# Minibinder design against a RelE/ParE family toxin

The target is a type II toxin-antitoxin system RelE/ParE family toxin from Synechococcus lacustris.

Target sequence: MIDFAFHPEAQNEFKFSIDIYEEYEKSLGHKFAVEVFRTVERILMYPDAWPFINSSIRRCLLRRFPYGIIYAYNKQKEEIIVLAVMHLHRDPKYWVYRV

Starting binder sequence: SSSEQIEILLSELIKAAEKDDPESRSNLKLLAKFYALAKRRSPDSDGPNYKRAKELLEEKGIEIPQ

A model of the two together, with the target as the first chain:
């Protein structure tokens, strides 16, 4: 399995989303976090399998939440960089500067 | 930080894997994969979450990937 890292703002966004779900329902933030990491696992196993959303950035959807993992794949370093943990109804422009 | 990311990952996956529910086996396998990745990144890591993850995987008989 190749390596990964979260962009700092993606990590903050992820932590914030966990807290929101946990306020809504006990243990829901935990379930969201687990599903994020399960989605990251799918990306790490098949980093080229997921659709591009622009010329160089891909998106892999969570199975049980209305979110996508926005990432770039660096083949030279054999790693992915998570640029956003993005709710599907948001405009994607807010993470463009994170590349 | 990278180290903070791993701490969140291990903490959440340990909680998921400790639950006595239908998904616990799948969550244990997920924990094993990320534990292996974390140890490859930092072989000398031995914090509480690393220790707990290893103990849980051994207790449940889950093979840690190379």

All structures here were modeled, and every effect on binding is a prediction rather than a measurement.

## E to T at position 23

Replacing binder E23 with threonine was computed to be unfavorable. This loop glutamate had formed a salt bridge with target R64, whereas the short, uncharged threonine made no lasting contact. Losing that charge pair probably explains the result.

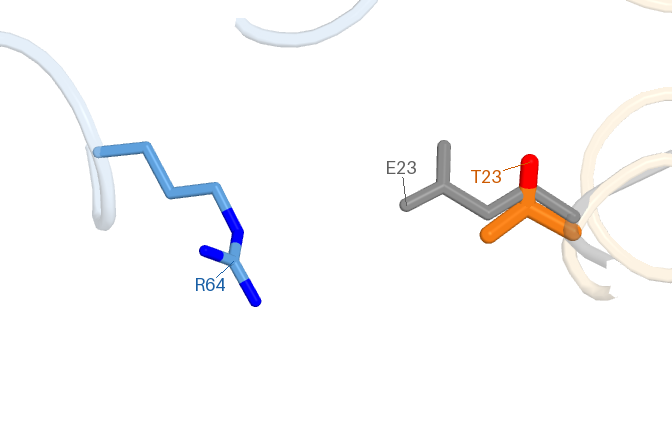
E to T at position 23 beside target R64, with the old side chain gray, the new one orange and target residues blue. Only one of the repeated predictions is pictured each time, with dashes for its possible hydrogen bonds; a bond that most other predictions lack is treated as absent in the text.

## L to Q at position 9

Glutamine at position 9, in the binder's first helix, was computed to be neutral. Leucine had rested against target F4 and F37. Glutamine kept F37 and hydrogen-bonded to target Q11, perhaps offsetting the lost hydrophobic contact. The starting design remained the parent sequence.

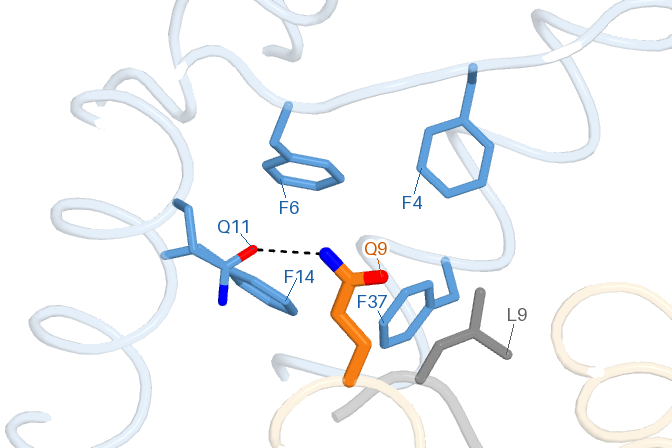
L to Q at position 9, with target F4, F6, Q11, F14 and F37.

## E to H at position 12

Histidine at position 12 was computed to be favorable, and this mutant became the parent sequence. Glutamate had touched only target A33, while histidine also reached I18 and H30. A ring likely suits this largely nonpolar patch better than a carboxylate does.

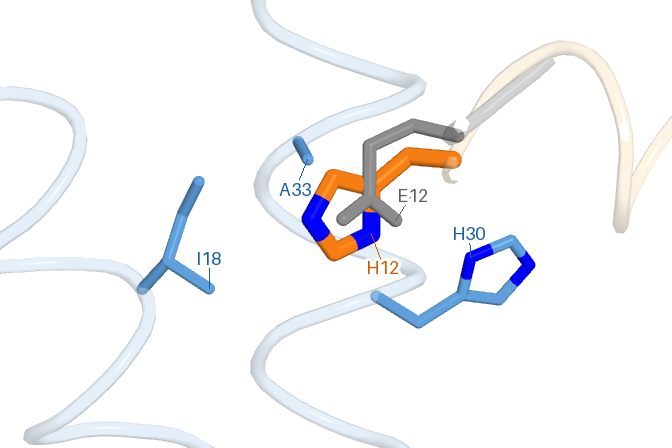
E to H at position 12, with target I18, H30 and A33.

## L to F at position 9

The change from L9 to phenylalanine was computed to be unfavorable. The ring retained leucine's contacts in this parent, target Q11, F14, K15 and F37, and added I18. However, binder F34 lost target L44 and binder R41 lost its salt bridge to target E79, suggesting that the extra bulk shifted the second helix.

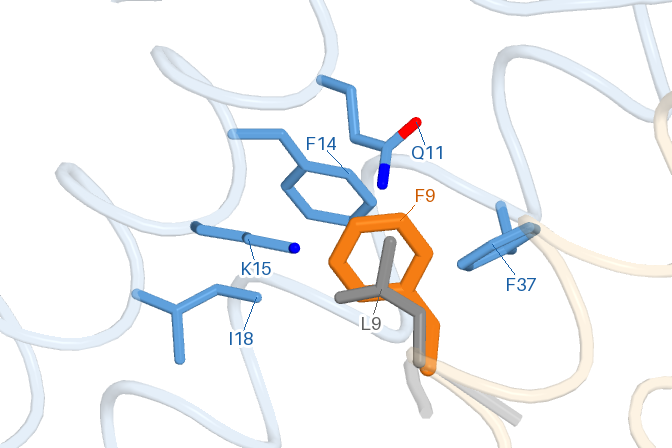
L to F at position 9, with target Q11, F14, K15, I18 and F37.

## Q to R at position 5, L to E at 30, R to V at 40 and Q to L at 66

Together, these changes were computed to be strongly unfavorable, and the binder could not be placed reliably. In the parent, Q5 had hydrogen-bonded to target Q11, R40 had bonded to the target M1 backbone, and Q66 had only grazed M1. L30 had lain against target F37, R38 and E41, so a glutamate there might clash with the charge of E41, though no single cause was isolated.

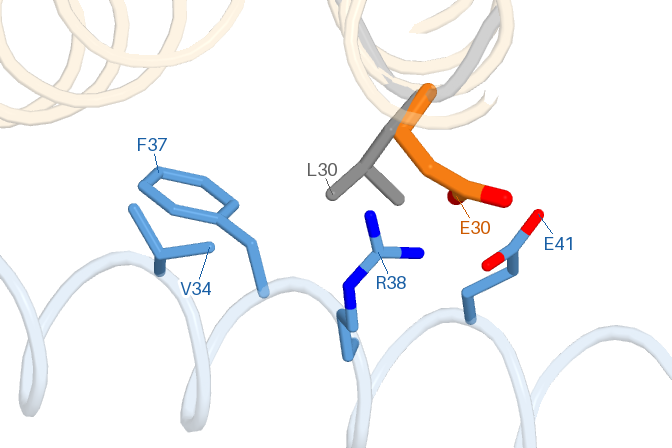
L to E at position 30, laid onto the earlier design's pose, with target V34, F37, R38 and E41.

## K to R at position 15, A to P at 16, S to G at 26 and F to W at 34

This mutant was computed to be neutral and was not kept. R15 touched target H30 as lysine had, and P16 sat more closely against target H30 and V34 than alanine. G26 gave up serine's hydrogen bond to target R38, while W34 retained target F4, F37 and V40 but lost E41 and L44. Gains and losses may have canceled.

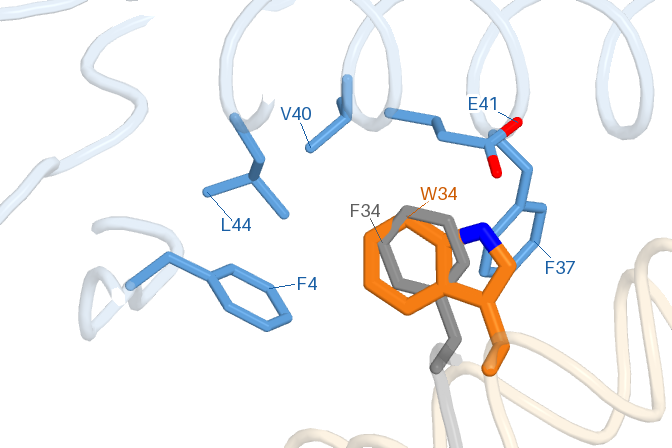
F to W at position 34, with target F4, F37, V40, E41 and L44.

## L to M at position 9, L to F at 13, K to R at 15 and K to F at 33

The combined effect was computed to be strongly unfavorable. M9 kept only target F37 among leucine's partners, and F33 traded lysine's salt bridge to target E41 for packing on E41, L44 and M45. F13 added target V34, and R15 gained a hydrogen bond to target S27. The new contacts apparently could not make up for those lost.

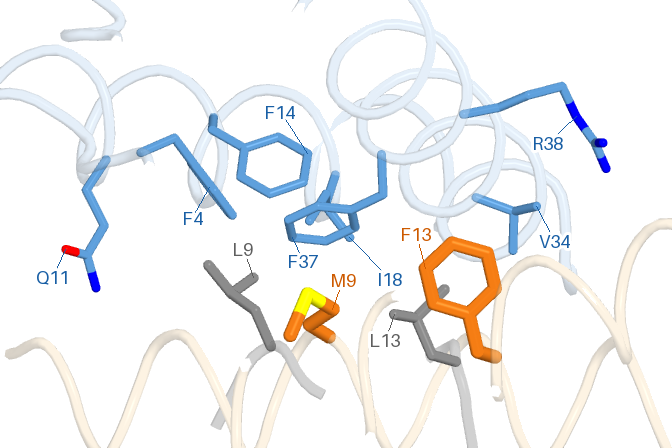
L to M at position 9 and L to F at 13, with target F4, Q11, F14, I18, V34, F37 and R38.

## Q to N at position 5, L to N at 9, L to Y at 30 and L to Y at 37

These changes were computed to be highly unfavorable, leaving no dependable binding arrangement. They shortened Q5, the partner of target Q11, and replaced three leucines that had covered target F4, F14 and F37. Disturbing the hydrophobic faces of both helices at once may have been too much.

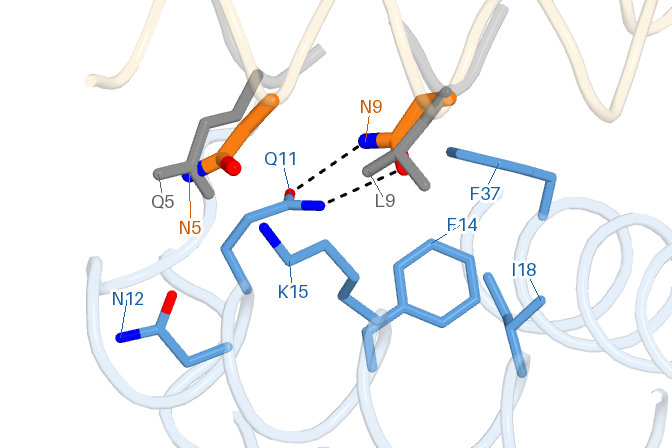
L to N at position 9 and Q to N at 5, with target Q11, N12, F14, K15, I18 and F37.

## K to Q at position 19

Glutamine at loop position 19 was computed to be favorable and entered the parent sequence. Lysine had made no persistent contact in the preceding parent, but glutamine settled against target H30. Binder Q5 also regained its hydrogen bond to the target F6 backbone, and binder H12 moved from target H30 and A33 toward F14. The benefit may therefore have come partly from reseating the first helix.

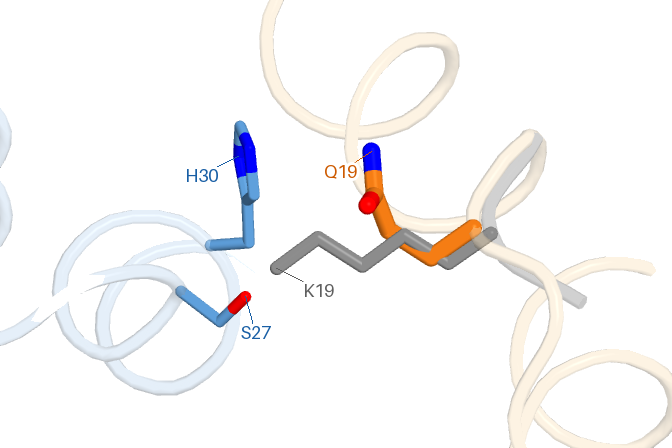
K to Q at position 19, with the old binder laid onto the new pose, near target S27 and H30.

## L to Y at position 30

On its own, tyrosine at position 30 in the second helix was computed to be strongly unfavorable. It kept leucine's packing on target F37 and R38 and added a hydrogen bond to R38, but lost E41. Binder L9 also slid away from target F6 and Q11, suggesting that the ring was too large for the existing fit.

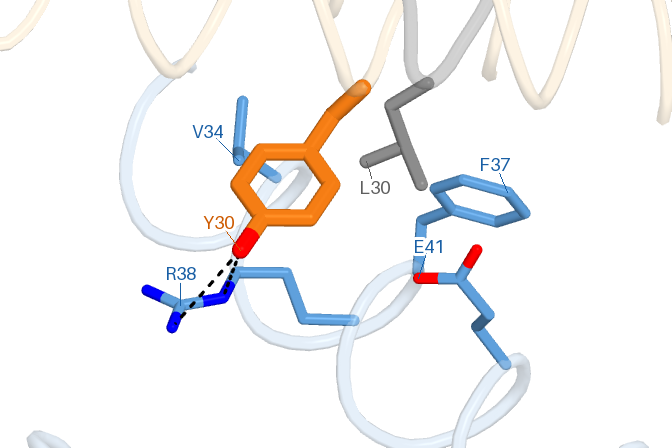
L to Y at position 30, with target V34, F37, R38 and E41.

## L to E at position 9, L to Y at 13, L to K at 30 and R to S at 40

This combination was computed to be very unfavorable, with no credible placement of the binder. The three leucines had covered target F6, F14 and F37, and R40 had bonded to the target M1 backbone. Burying charges at positions 9 and 30 was a plausible, but unisolated, cause.

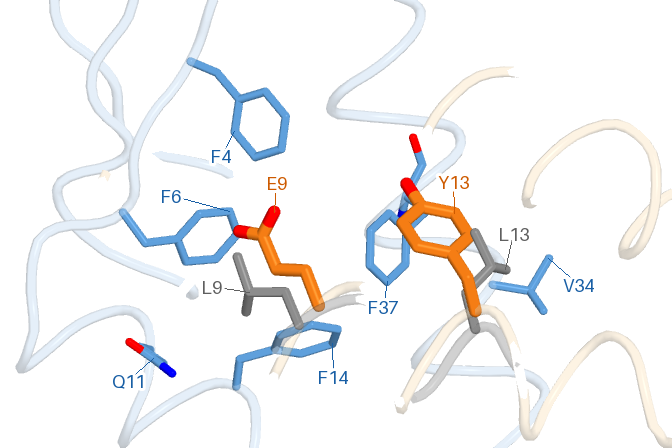
L to E at position 9 and L to Y at 13, laid onto the earlier design's pose, with target F4, F6, Q11, F14, V34 and F37.

## L to F at position 9, with Q19 present

In the newer parent, phenylalanine was again computed to be unfavorable. It kept target Q11 and F14 and exchanged F6 for K15 and F37, while binder A16 and Q19 both lost target H30. As before, the larger side chain seemed to disturb contacts elsewhere.

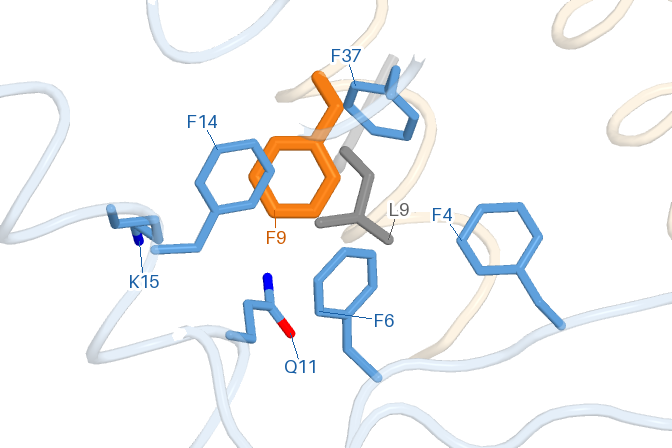
L to F at position 9, with target F4, F6, Q11, F14, K15 and F37.

## I to M at position 8, L to D at 9, S to E at 26 and R to G at 41

The mutant was computed to be strongly unfavorable. M8 reached target F4, where isoleucine had only brushed Q11, but D9 abandoned leucine's packing on target F6 and F14. E26 lost serine's hydrogen bond to target R38, and G41 lost arginine's salt bridge to target D3. Binder Q5 lost its hydrogen bonds too, so the damage was probably shared.

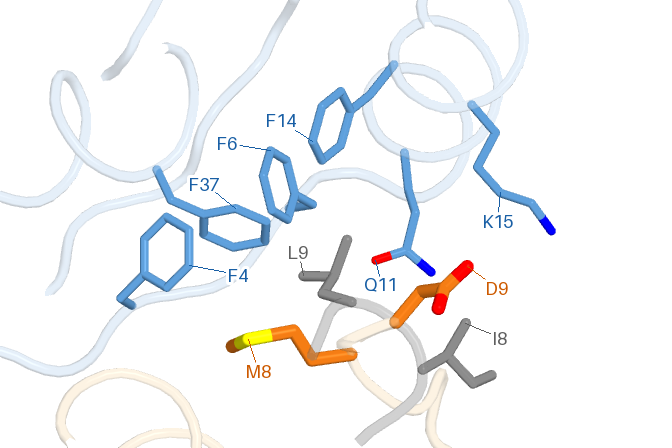
L to D at position 9 and I to M at 8, with target F4, F6, Q11, F14, K15 and F37.

## R to N at position 41

Asparagine at position 41 was computed to be unfavorable. It still hydrogen-bonded to target D3, but arginine had supplied both a salt bridge and packing there. A long, positive side chain likely fits this acidic strand edge better.

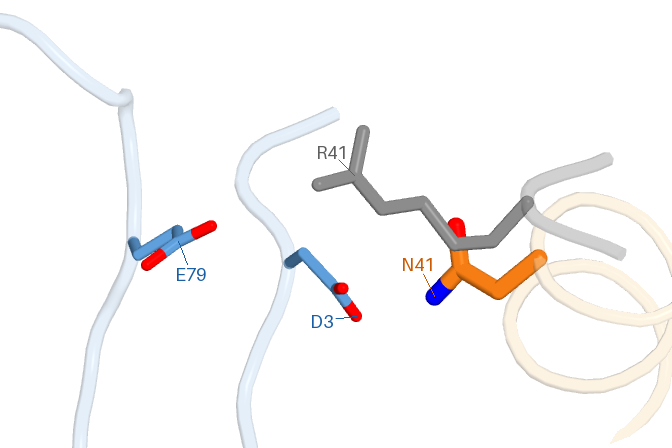
R to N at position 41, with target D3 and E79.

## Q to H at position 19

Exchanging Q19 for histidine was computed to be unfavorable. Glutamine's contact with target H30 disappeared with nothing in its place. Like lysine in the parent it replaced, histidine seemed less able to settle there.

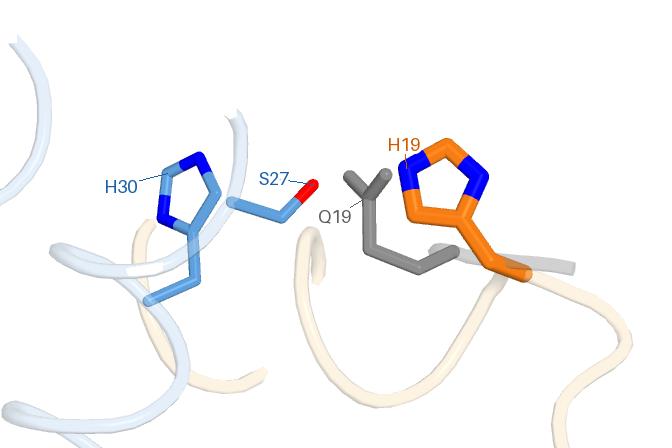
Q to H at position 19, with target S27 and H30.

## S to K at position 2, H to Y at 12, N to K at 27 and L to R at 37

This set was computed to be favorable, and all its changes passed into the parent sequence. Where serine had made no stable contact, K2 formed salt bridges with target D3 and E79. Y12 added target K15 to histidine's F14 and I18, and K27 touched target V34 as asparagine had. R37 kept leucine's contact with target F4, added M1 and L44, and hydrogen-bonded to the I2 backbone. Charge pairing and broader packing could both have helped, but no change can be credited alone.

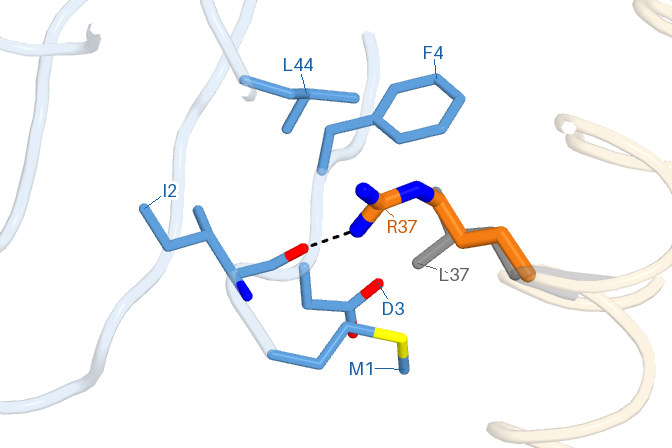
L to R at position 37, with target M1, I2, D3, F4 and L44.

## R to Y at position 40

Tyrosine at position 40 was computed to be neutral, so arginine stayed. Both side chains rested on target M1, suggesting that this contact did not need a charge.

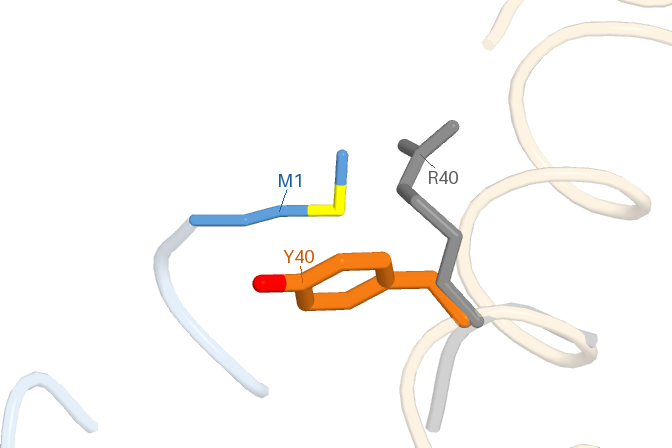
R to Y at position 40, with target M1.

## Q to N at position 5, K to W at 27, L to K at 30 and F to W at 34

Jointly, these changes were computed to be strongly unfavorable and gave no trustworthy pose. They altered Q5, which had bonded to target F6 and Q11, along with K27, L30 and F34, which had covered target V34, F37 and V40. W34 had appeared in a neutral mutant, so it may not have been the main cause.

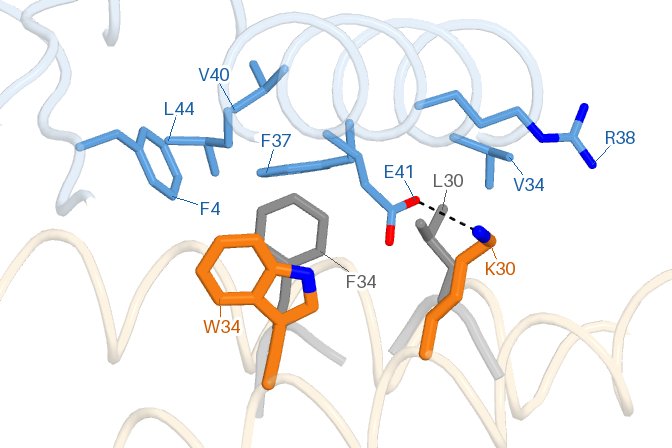
F to W at position 34 and L to K at 30, with target F4, V34, F37, R38, V40, E41 and L44.

## The resulting design

The best design carried K2, Y12, Q19, K27 and R37. It was computed to be far more favorable than the start, with a confidently modeled interface.

Final binder sequence: SKSEQIEILLSYLIKAAEQDDPESRSKLKLLAKFYARAKRRSPDSDGPNYKRAKELLEEKGIEIPQ

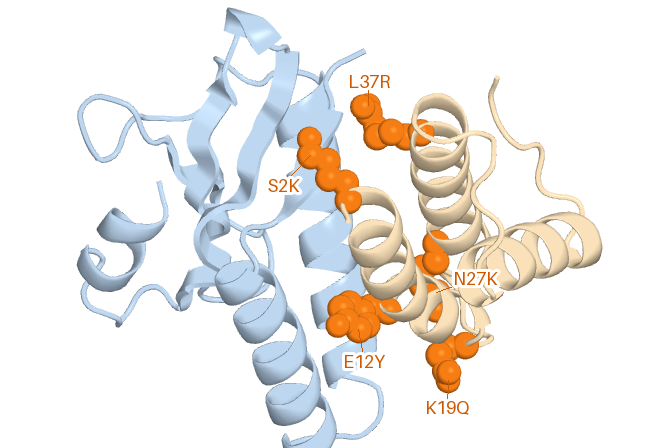
The whole final complex, with the target pale blue, the binder pale orange and side chains differing from the start as orange spheres.

## What the predictions favor

The predictions favor a hydrophobic center, with binder L9, L13, L30 and F34 covering target F4, F6, F14, F37 and V40. Position 30 fared best as leucine, and position 9 accepted leucine or glutamine. A ring at position 12 suited the surface around target I18, and glutamine at 19 suited target H30.

Around that center, the models favor long, positive side chains near the target's first strand: binder K2 and R41 at target D3, and R37 at target I2 and F4. Binder Q5 bonded to target F6 and Q11, E23 paired with target R38 and R64, and K33 paired with target E41. Position 40 took arginine or tyrosine.

The predictions argue against phenylalanine at 9, tyrosine at 30, histidine at 19 and removing the charge at 23 or 41. Charges at 9 or 30 also look risky, although they appeared only alongside other changes.